The target is a DUF4178 domain-containing protein from Verrucomicrobiaceae.

Target sequence: MLAQEMKEHFTFGSDIRLVADGHELDLHNNYDFQGVDYSVRDRSVILRWQRGGGDWVPKEIPSEVELRYDGVERFEFHRRDPEMPFTEDDCLASSGYWTDEDRGGGILVMPAAPEPGWLRAFQFQSGAVILIQAQEGHAAIKR

Starting minibinder sequence: MTLLEQLKEEHKEEFEELLKIENPWKKMIKMFKILRDFSRENGLPPFEYEELRAAVEEYLEENQ

The predicted pose of the binder on its target:
Amino acid sequence: MLAQEMKEHFTFGSDIRLVADGHELDLHNNYDFQGVDYSVRDRSVILRWQRGGGDWVPKEIPSEVELRYDGVERFEFHRRDPEMPFTEDDCLASSGYWTDEDRGGGILVMPAAPEPGWLRAFQFQSGAVILIQAQEGHAAIKR
Amino acid sequence: MTLLEQLKEEHKEEFEELLKIENPWKKMIKMFKILRDFSRENGLPPFEYEELRAAVEEYLEENQ
């Protein structure tokens, strides 16, 4: 039995490409991270992205993307590198699973399925890291 | 000229600095910054961006 295995109802086709509900979305180049909401009472974490405004961004892609985790057992926010410009805060660098807690640096991997105890990790261009262990994760994509 | 050759010319100093980074996390962050900046400057469609990223990753692996 895979107790503590997180069941995510989406995948990342690469460390930046979210695959959900028939969409493949480049969260690094085409979306701006808006923030994270952690609710202790609801045991939930919600991450939100909005379609970016740059000339390189296709206009027909969905306007908003949310990833919602329920049954949250562990939520960590590792602070940004203080030397990075604040303009880097809304740029997702990579997503994967955090596998090397003992070394303090974390190594993201992209397996077909995570092993029990692995944390979903979102790493930002600012150096900030969000780590999540939860029962389930869902994507919500809005036009 | 390939996209990788163009990137190396347009961002020569940053790319040379990238090759010297030992910390894997910091190296990945720098790589993504260079790729993002190049893609924005050149209007790369997603397919070309992914091709370029793969070429950079292969180059980094070969030059470690």

All structures and outcomes here are computational predictions of the binding interface, not measurements.

## Variant 1

In the binder, Trp25 rests against target Gln123 and Gly127, Lys33 grazes target Gln125, and His11 lies in a loop with no steady contact. After His11→Gln, Trp25→Arg and Lys33→Ser, how well does it bind?

Less well, the prediction says, so the starting design remains the current lead. The variant cannot be placed reliably on the target. Losing tryptophan's broad packing surface is a plausible cause, though that change is not tested alone.

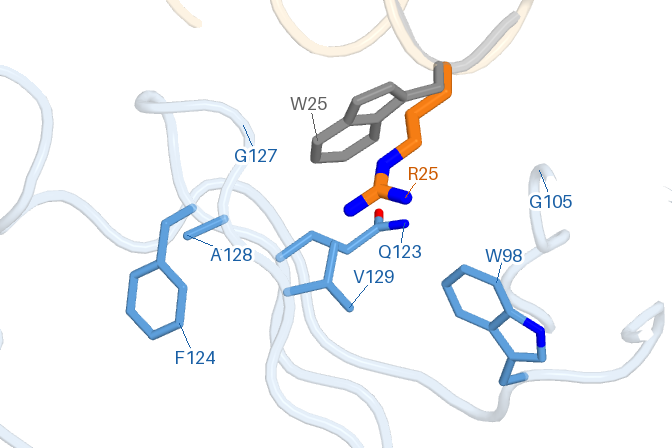
Trp25→Arg, overlaid on the earlier pose near target Gln123 and Gly127, with the old side chain gray, the new one orange and target residues blue. Only one of the repeated predictions is pictured each time, with dashes for its possible hydrogen bonds; the discussion ignores those that don't recur across predictions.

## Variant 2

On binder helix 4, Glu50 forms a salt bridge with target Arg17, and Tyr49 brushes target Ile16, His28 and Asn29. What happens to affinity with Tyr49→Phe and Glu50→Asp, plus Lys33→Ser beside target Gln125?

Predicted affinity falls, and no dependable binding arrangement emerges. The missing hydroxyl, the shorter acid or the loss of lysine's reach could each contribute.

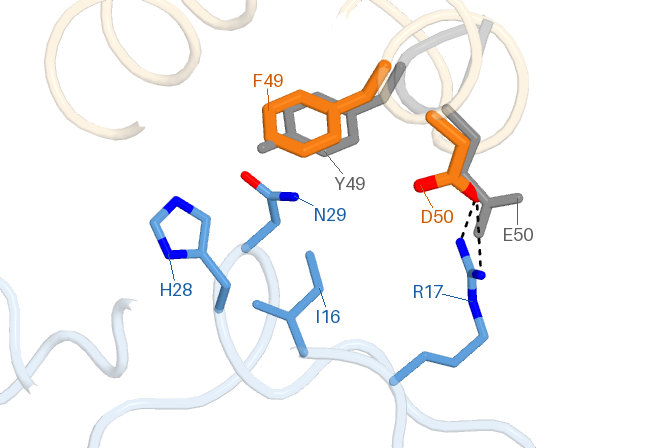
Tyr49→Phe and Glu50→Asp with target Ile16, Arg17, His28 and Asn29.

## Variant 3

Binder Phe32, on helix 3, sits against target Ala93, Lys33 skims target Gln125, and Arg53 pairs with target Asp15. Does a variant with Phe32→Leu, Lys33→Leu and Arg53→Ala hold on as well as before?

No, it is predicted to hold on less well, and its position is uncertain. Giving up an aromatic ring and a salt bridge together may leave too little to anchor it.

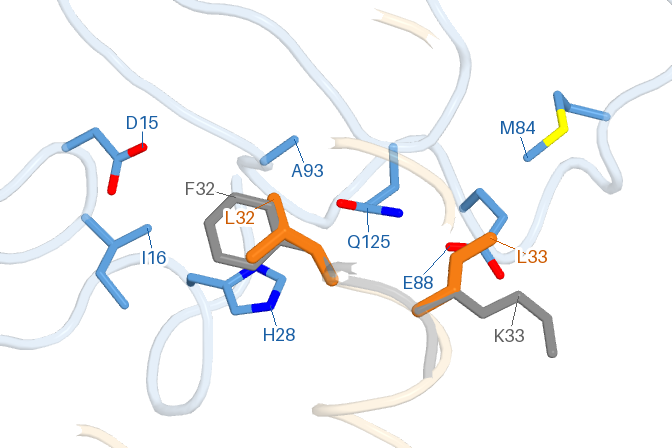
Phe32→Leu and Lys33→Leu, overlaid on the earlier pose, with target His28, Glu88, Ala93 and Gln125.

## Variant 4

Imagine the binder with Phe32→His, Arg40→Ser and Arg53→Ile, replacing residues that meet target Ala93, Trp56 and Asp15, respectively. How would its affinity compare?

Its computed affinity is lower than the current lead's, with no clear docking position. Serine probably cannot reach target Trp56, isoleucine cannot pair with an acid, and histidine is more polar than phenylalanine. Any of these may matter.

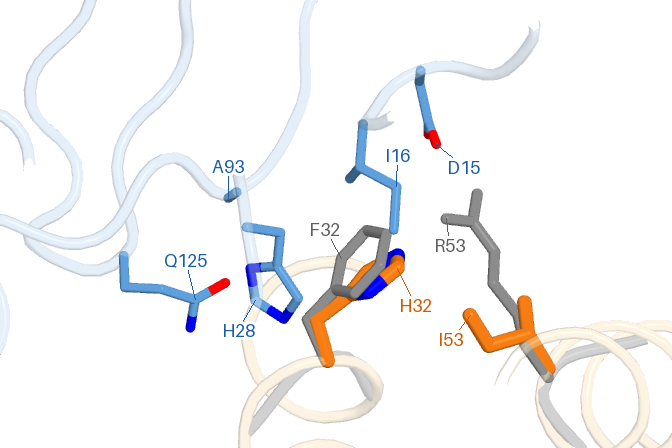
Phe32→His and Arg53→Ile, overlaid on the earlier pose, with target Asp15, Ile16, His28 and Ala93.

## Variant 5

Binder Met28 lightly touches target Ser94 and Gln123, while Ile34 on helix 3 and Pro46 on helix 4 make no steady contact. Do Met28→Gln, Ile34→Val and Pro46→Leu weaken or strengthen the association?

They greatly strengthen the predicted association, and all three enter the current lead. Leu46 packs against target Arg17 and Asp26, Gln28 grazes target Ile107 and Gln123, and Val34 has no lasting contact. Leucine can cover the carbon portions of charged side chains and suits a helix better than proline. That may explain the gain, but its share is not isolated.

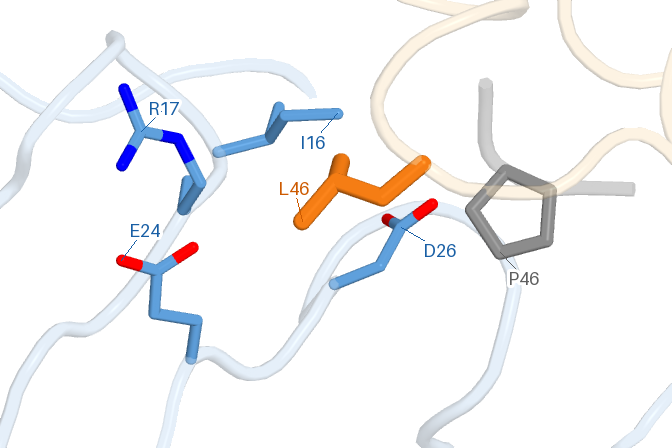
Pro46→Leu with target Ile16, Arg17, Glu24 and Asp26.

## Variant 6

Binder Phe32 now lies against target Ala93 and Ser94, with a backbone hydrogen bond to target His28. After Phe32→Leu alone, how well does the design bind?

It is expected to bind less well. Leu32 keeps the hydrogen bond and the Ala93 contact but loses Ser94, suggesting that a flat ring covers this target strand better than a smaller, branched side chain.

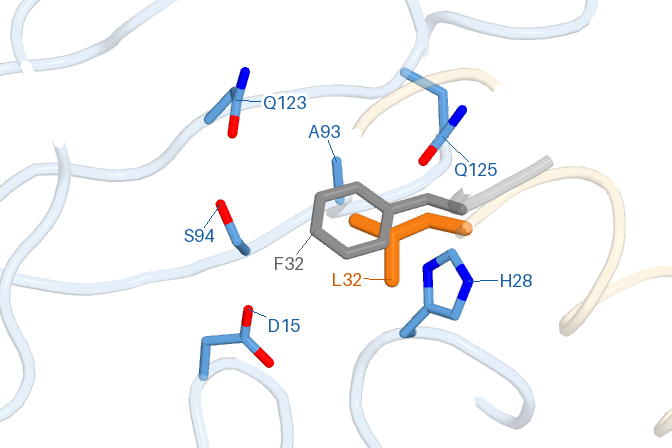
Phe32→Leu with target His28, Ala93 and Ser94.

## Variant 7

Binder Leu3, Phe15 and Phe47, on helices 1, 2 and 4, have no steady target contact. How does affinity respond to Leu3→Lys, Phe15→Trp and Phe47→Glu?

Predicted affinity rises, and all three changes are carried forward. Lys3 and Trp15 remain off the interface, while Glu47 sits near the like charge of target Glu24. These contacts do not explain the gain.

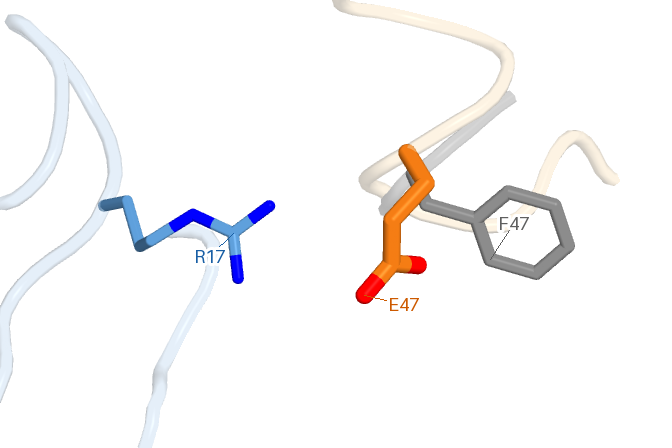
Phe47→Glu with target Arg17.

## Variant 8

Binder Leu46 leans on target Arg17 and Asp26. Does the Leu46→Asp variant hold the target as well as the current lead?

No, its modelled hold is far weaker. Asp46 packs against Arg17 and forms a salt bridge with it, but also approaches the negative Asp26. Binder Arg40 and Tyr49 lose their hydrogen bonds to target His28, and Tyr49 its packing there. Repulsion and disturbed neighboring contacts apparently outweigh the new salt bridge.

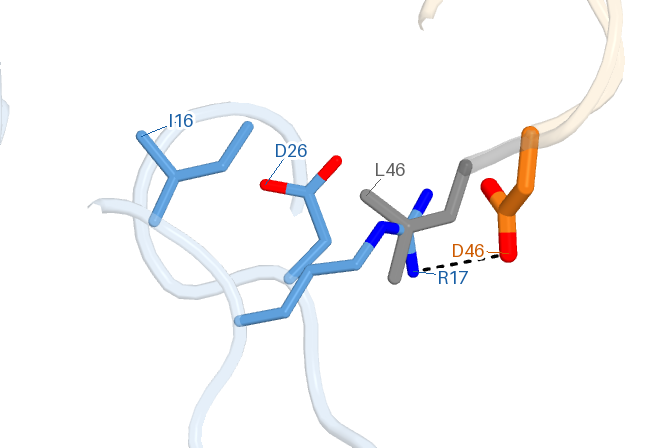
Leu46→Asp with target Ile16, Arg17 and Asp26.

## Variant 9

Binder Tyr49 nestles against target Ile16, His28 and Asn29 and hydrogen-bonds to His28. Binder Arg53 pairs with target Asp15, and Ser39 brushes target Asn29. How would a version with Ser39→Asn, Tyr49→Gln and Arg53→Tyr compare?

Its predicted affinity is far lower, and its placement is unreliable. The loss of tyrosine's packing at 49 and the charge at 53 are likely causes, though the changes cannot be separated.

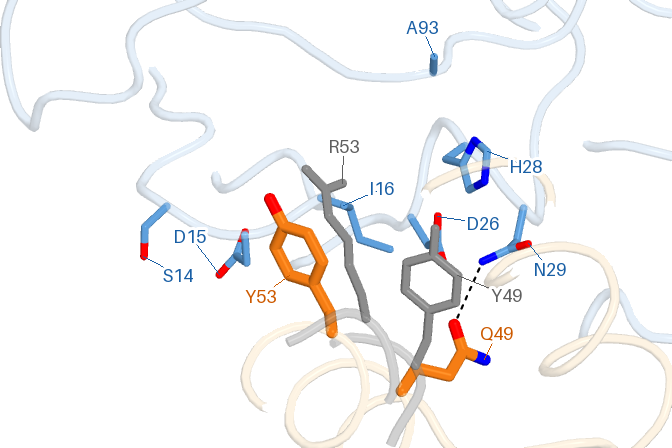
Tyr49→Gln and Arg53→Tyr with target Asp15, Ile16, His28 and Asn29.

## Variant 10

Binder Ile29 packs against target Gln123 and Gln125, with a backbone hydrogen bond to the latter. Binder Lys33 skims target Glu88 and Gln125, and Glu47 is near target Glu24. Do Ile29→Arg, Lys33→Leu and Glu47→Gln weaken or strengthen the association?

They weaken the computed association sharply. Arg29 keeps the backbone bond, forms a salt bridge with target Asp81 and meets target Gly127. Leu33 rests on Gln125, and Gln47 has no steady contact. The loss of isoleucine's packing, and of binder Arg40's bond to the target His28 backbone, may outweigh these additions.

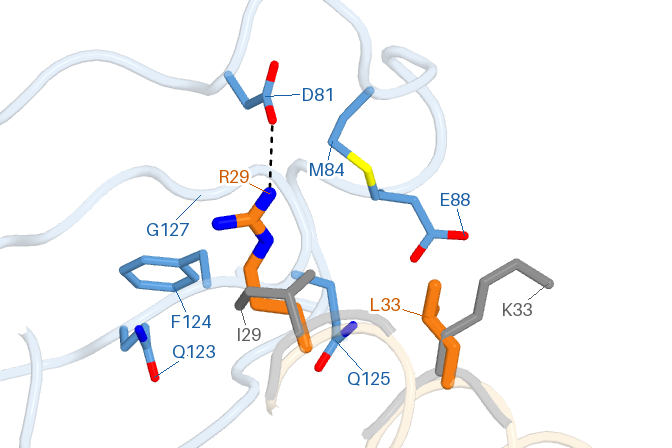
Ile29→Arg and Lys33→Leu with target Asp81, Glu88, Gln123, Gln125 and Gly127.

## Variant 11

Binder Glu50 hydrogen-bonds to target Ser14 and pairs with target Arg17. Binder Leu46 covers target Arg17 and Asp26, and Lys33 grazes target Glu88 and Gln125. What do Lys33→Gln, Leu46→Glu and Glu50→Tyr do to affinity?

Predicted affinity falls steeply. Gln33 hydrogen-bonds to Glu88, Glu46 pairs with Arg17, and Tyr50 keeps the Ser14 bond while packing against target Ile16 and Arg17. Yet binder Arg40 and Tyr49 lose the same contacts with target His28 as in variant 8, which casts suspicion on an acid at 46.

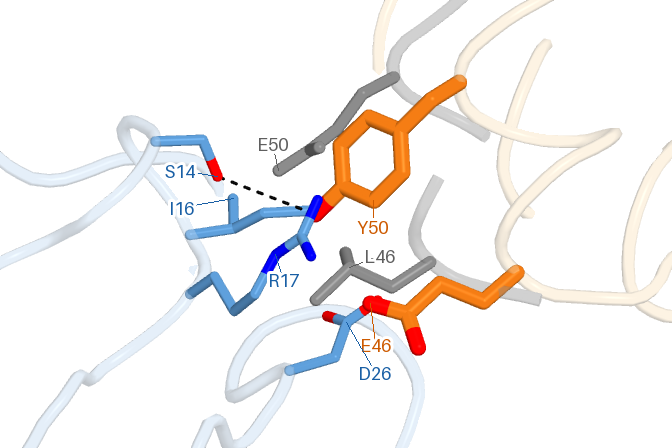
Glu50→Tyr and Leu46→Glu with target Ser14, Ile16, Arg17 and Asp26.

## Variant 12

Binder Arg36, on helix 3, lies along target His28 and Cys91 and forms a salt bridge with target Glu88. Does the Arg36→Ile variant hold on as well as before?

No, it is predicted to hold on far less well, with no trustworthy bound arrangement. The site seems to need arginine's long stem and positive tip, neither of which isoleucine offers.

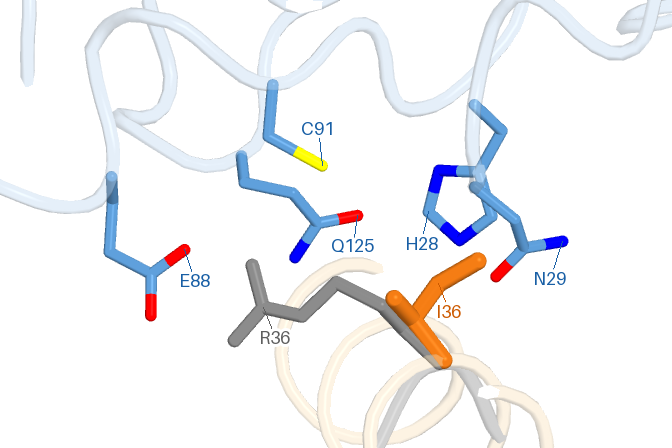
Arg36→Ile, overlaid on the earlier pose, with target His28, Glu88 and Cys91.

## Variant 13

Binder Arg40 rests on target Trp56 and hydrogen-bonds to the target His28 backbone. Imagine Arg40→Lys together with Phe32→Met, over target Ala93 and Ser94, and Arg36→Pro, beside target His28, Glu88 and Cys91. How would affinity compare?

Modelled affinity is far lower, and the new contacts cannot be assigned. Proline removes the salt bridge and probably distorts helix 3, though the other changes may also hurt.

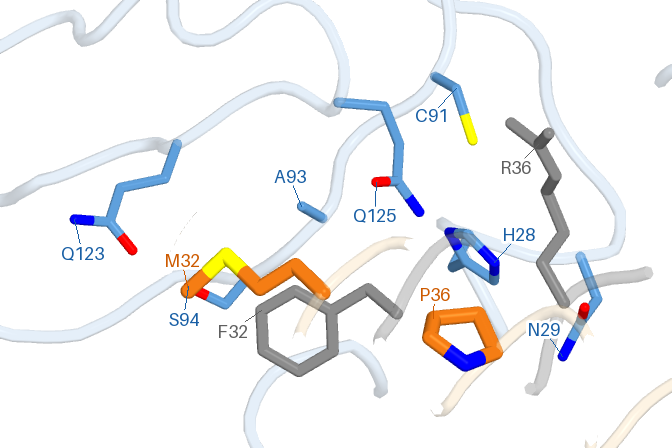
Phe32→Met and Arg36→Pro with target His28, Cys91, Ala93 and Ser94.

## Variant 14

Does Arg40→Lys alone, where the binder meets target Trp56 and the His28 backbone, weaken or strengthen the association?

It greatly weakens the predicted association and leaves the docking uncertain. Lysine keeps the positive charge, so arginine's flat guanidinium group probably matters: it can lie against a ring while donating hydrogen bonds.

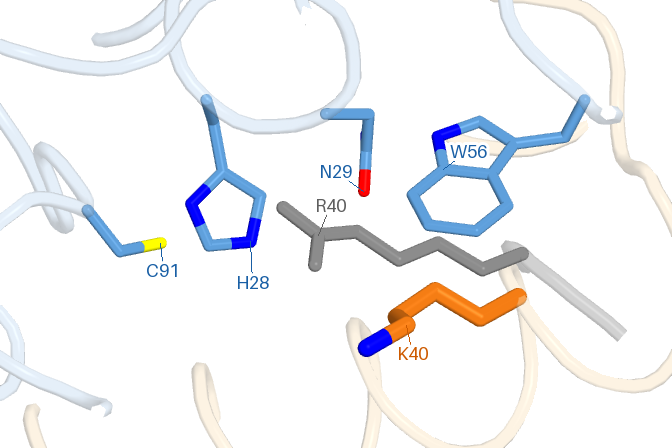
Arg40→Lys with target His28, Asn29, Trp56 and Cys91.

## Variant 15

Binder Glu50 has a hydrogen bond to target Ser14 and a salt bridge with target Arg17. After Glu50→Leu, how well does the design bind?

About as well as before, by prediction, and the current lead keeps Glu50. Leu50 packs against Ser14 instead. Either the polar contacts add little, or the new packing makes up for them.

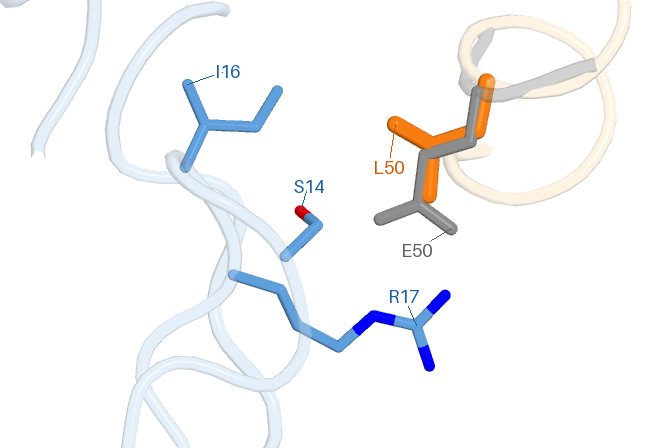
Glu50→Leu with target Ser14, Ile16 and Arg17.

## Variant 16

Binder Leu46, Tyr49 and Glu50 together engage target Ser14, Ile16, Arg17, Asp26, His28 and Asn29. How does affinity change with Leu46→Pro, Tyr49→Lys and Glu50→Phe?

Predicted affinity drops sharply, and no convincing complex emerges. Since position 50 tolerates leucine, lost packing at 46 and 49 seems the likelier cause, although a bulky ring at 50 may contribute.

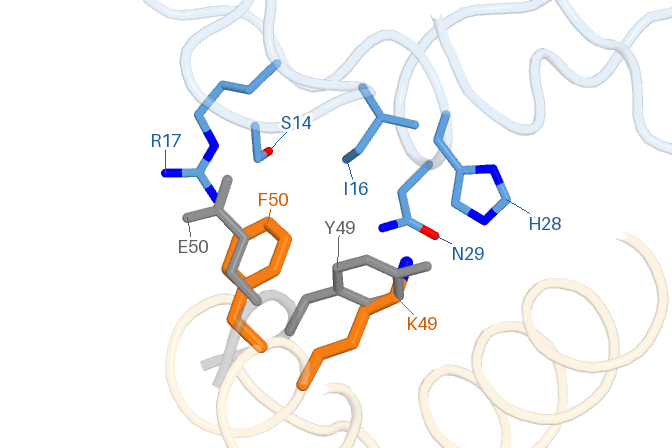
Tyr49→Lys and Glu50→Phe with target Ser14, Ile16, Arg17, His28 and Asn29.

## Variant 17

Binder Trp25 lies over target Gly105, Gly106 and Gln123, Ile29 meets target Gln123 and Gln125, and Arg40 engages target His28 and Trp56. With Trp25→Gln, Ile29→Tyr and Arg40→Lys, does the binder hold on as well?

No, its expected hold is far weaker, and where it sits is unresolved. Arg40→Lys is very costly alone, so this says little about the other two changes.

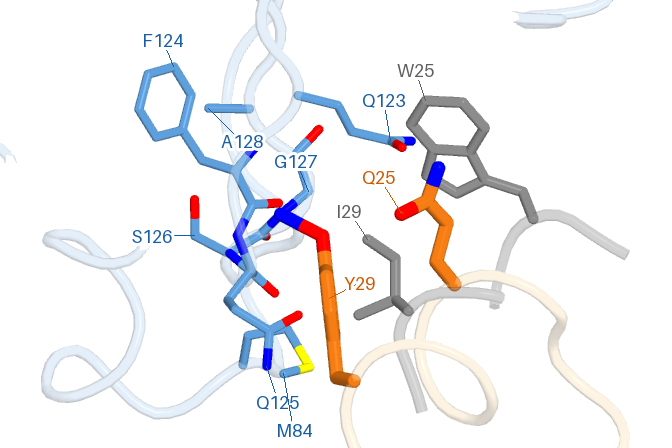
Ile29→Tyr and Trp25→Gln with target Met84, Gln123, Gln125 and Gly127.

## Variant 18

Binder Met31, on helix 3, makes no steady target contact. How would a version differing only by Met31→Lys compare?

Its predicted affinity is higher, and it becomes the current lead. Lys31 also stays off the interface. Elsewhere, binder Arg40 gains packing and a hydrogen bond with target Asn29, Glu50 gains packing against target Ser14, and Tyr49 loses its packing against Asn29. The effect appears indirect, perhaps a small shift in how the helices sit.

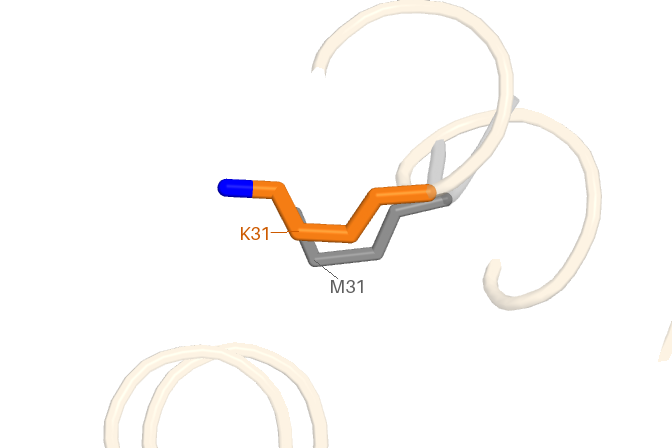
Met31→Lys, with no target residue close enough to be drawn.

## What the target wants

The best design overall is variant 18, predicted to bind far better than the start. It carries Leu3→Lys, Phe15→Trp, Met28→Gln, Met31→Lys, Ile34→Val, Pro46→Leu and Phe47→Glu.

Final sequence: MTKLEQLKEEHKEEWEELLKIENPWKKQIKKFKVLRDFSRENGLPLEEYEELRAAVEEYLEENQ

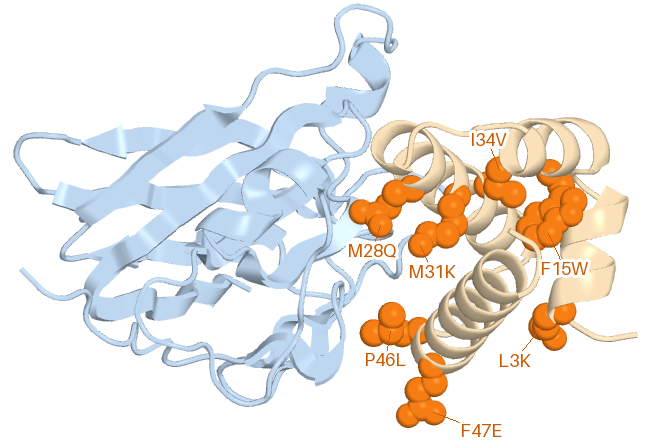
The final complex, with the target pale blue, the binder pale orange and side chains that differ from the start as orange spheres.

On binder helix 3, the predictions favor an aromatic ring at 32 over target Ala93 and Ser94, arginine at 36 for target His28 and Glu88, and arginine at 40 for target His28, Asn29 and Trp56. Single changes support each choice. Evidence from combined changes is weaker, but points to a large ring at 25 against target Trp98, Gly105, Gly106 and Val129, and a compact hydrophobic side chain at 29 against target Gln123 and Gln125. Binder Gln28 ends up hydrogen-bonded to target Gln123 and the Gly106 backbone.

On helix 4, they favor nonpolar leucine at 46 across target Ile16, Arg17 and Asp26. Less directly, they support tyrosine at 49 for target Ile16 and His28, and arginine at 53 for target Asp15. Position 50 accepts glutamate or leucine. Away from the interface, lysine is preferred to methionine at 31.

The predictions argue against an acid at 46, lysine at 40, leucine at 32, isoleucine at 36 and probably proline in either contact helix. They also disfavor new salt bridges that come at the cost of existing packing and the hydrogen bonds to target His28.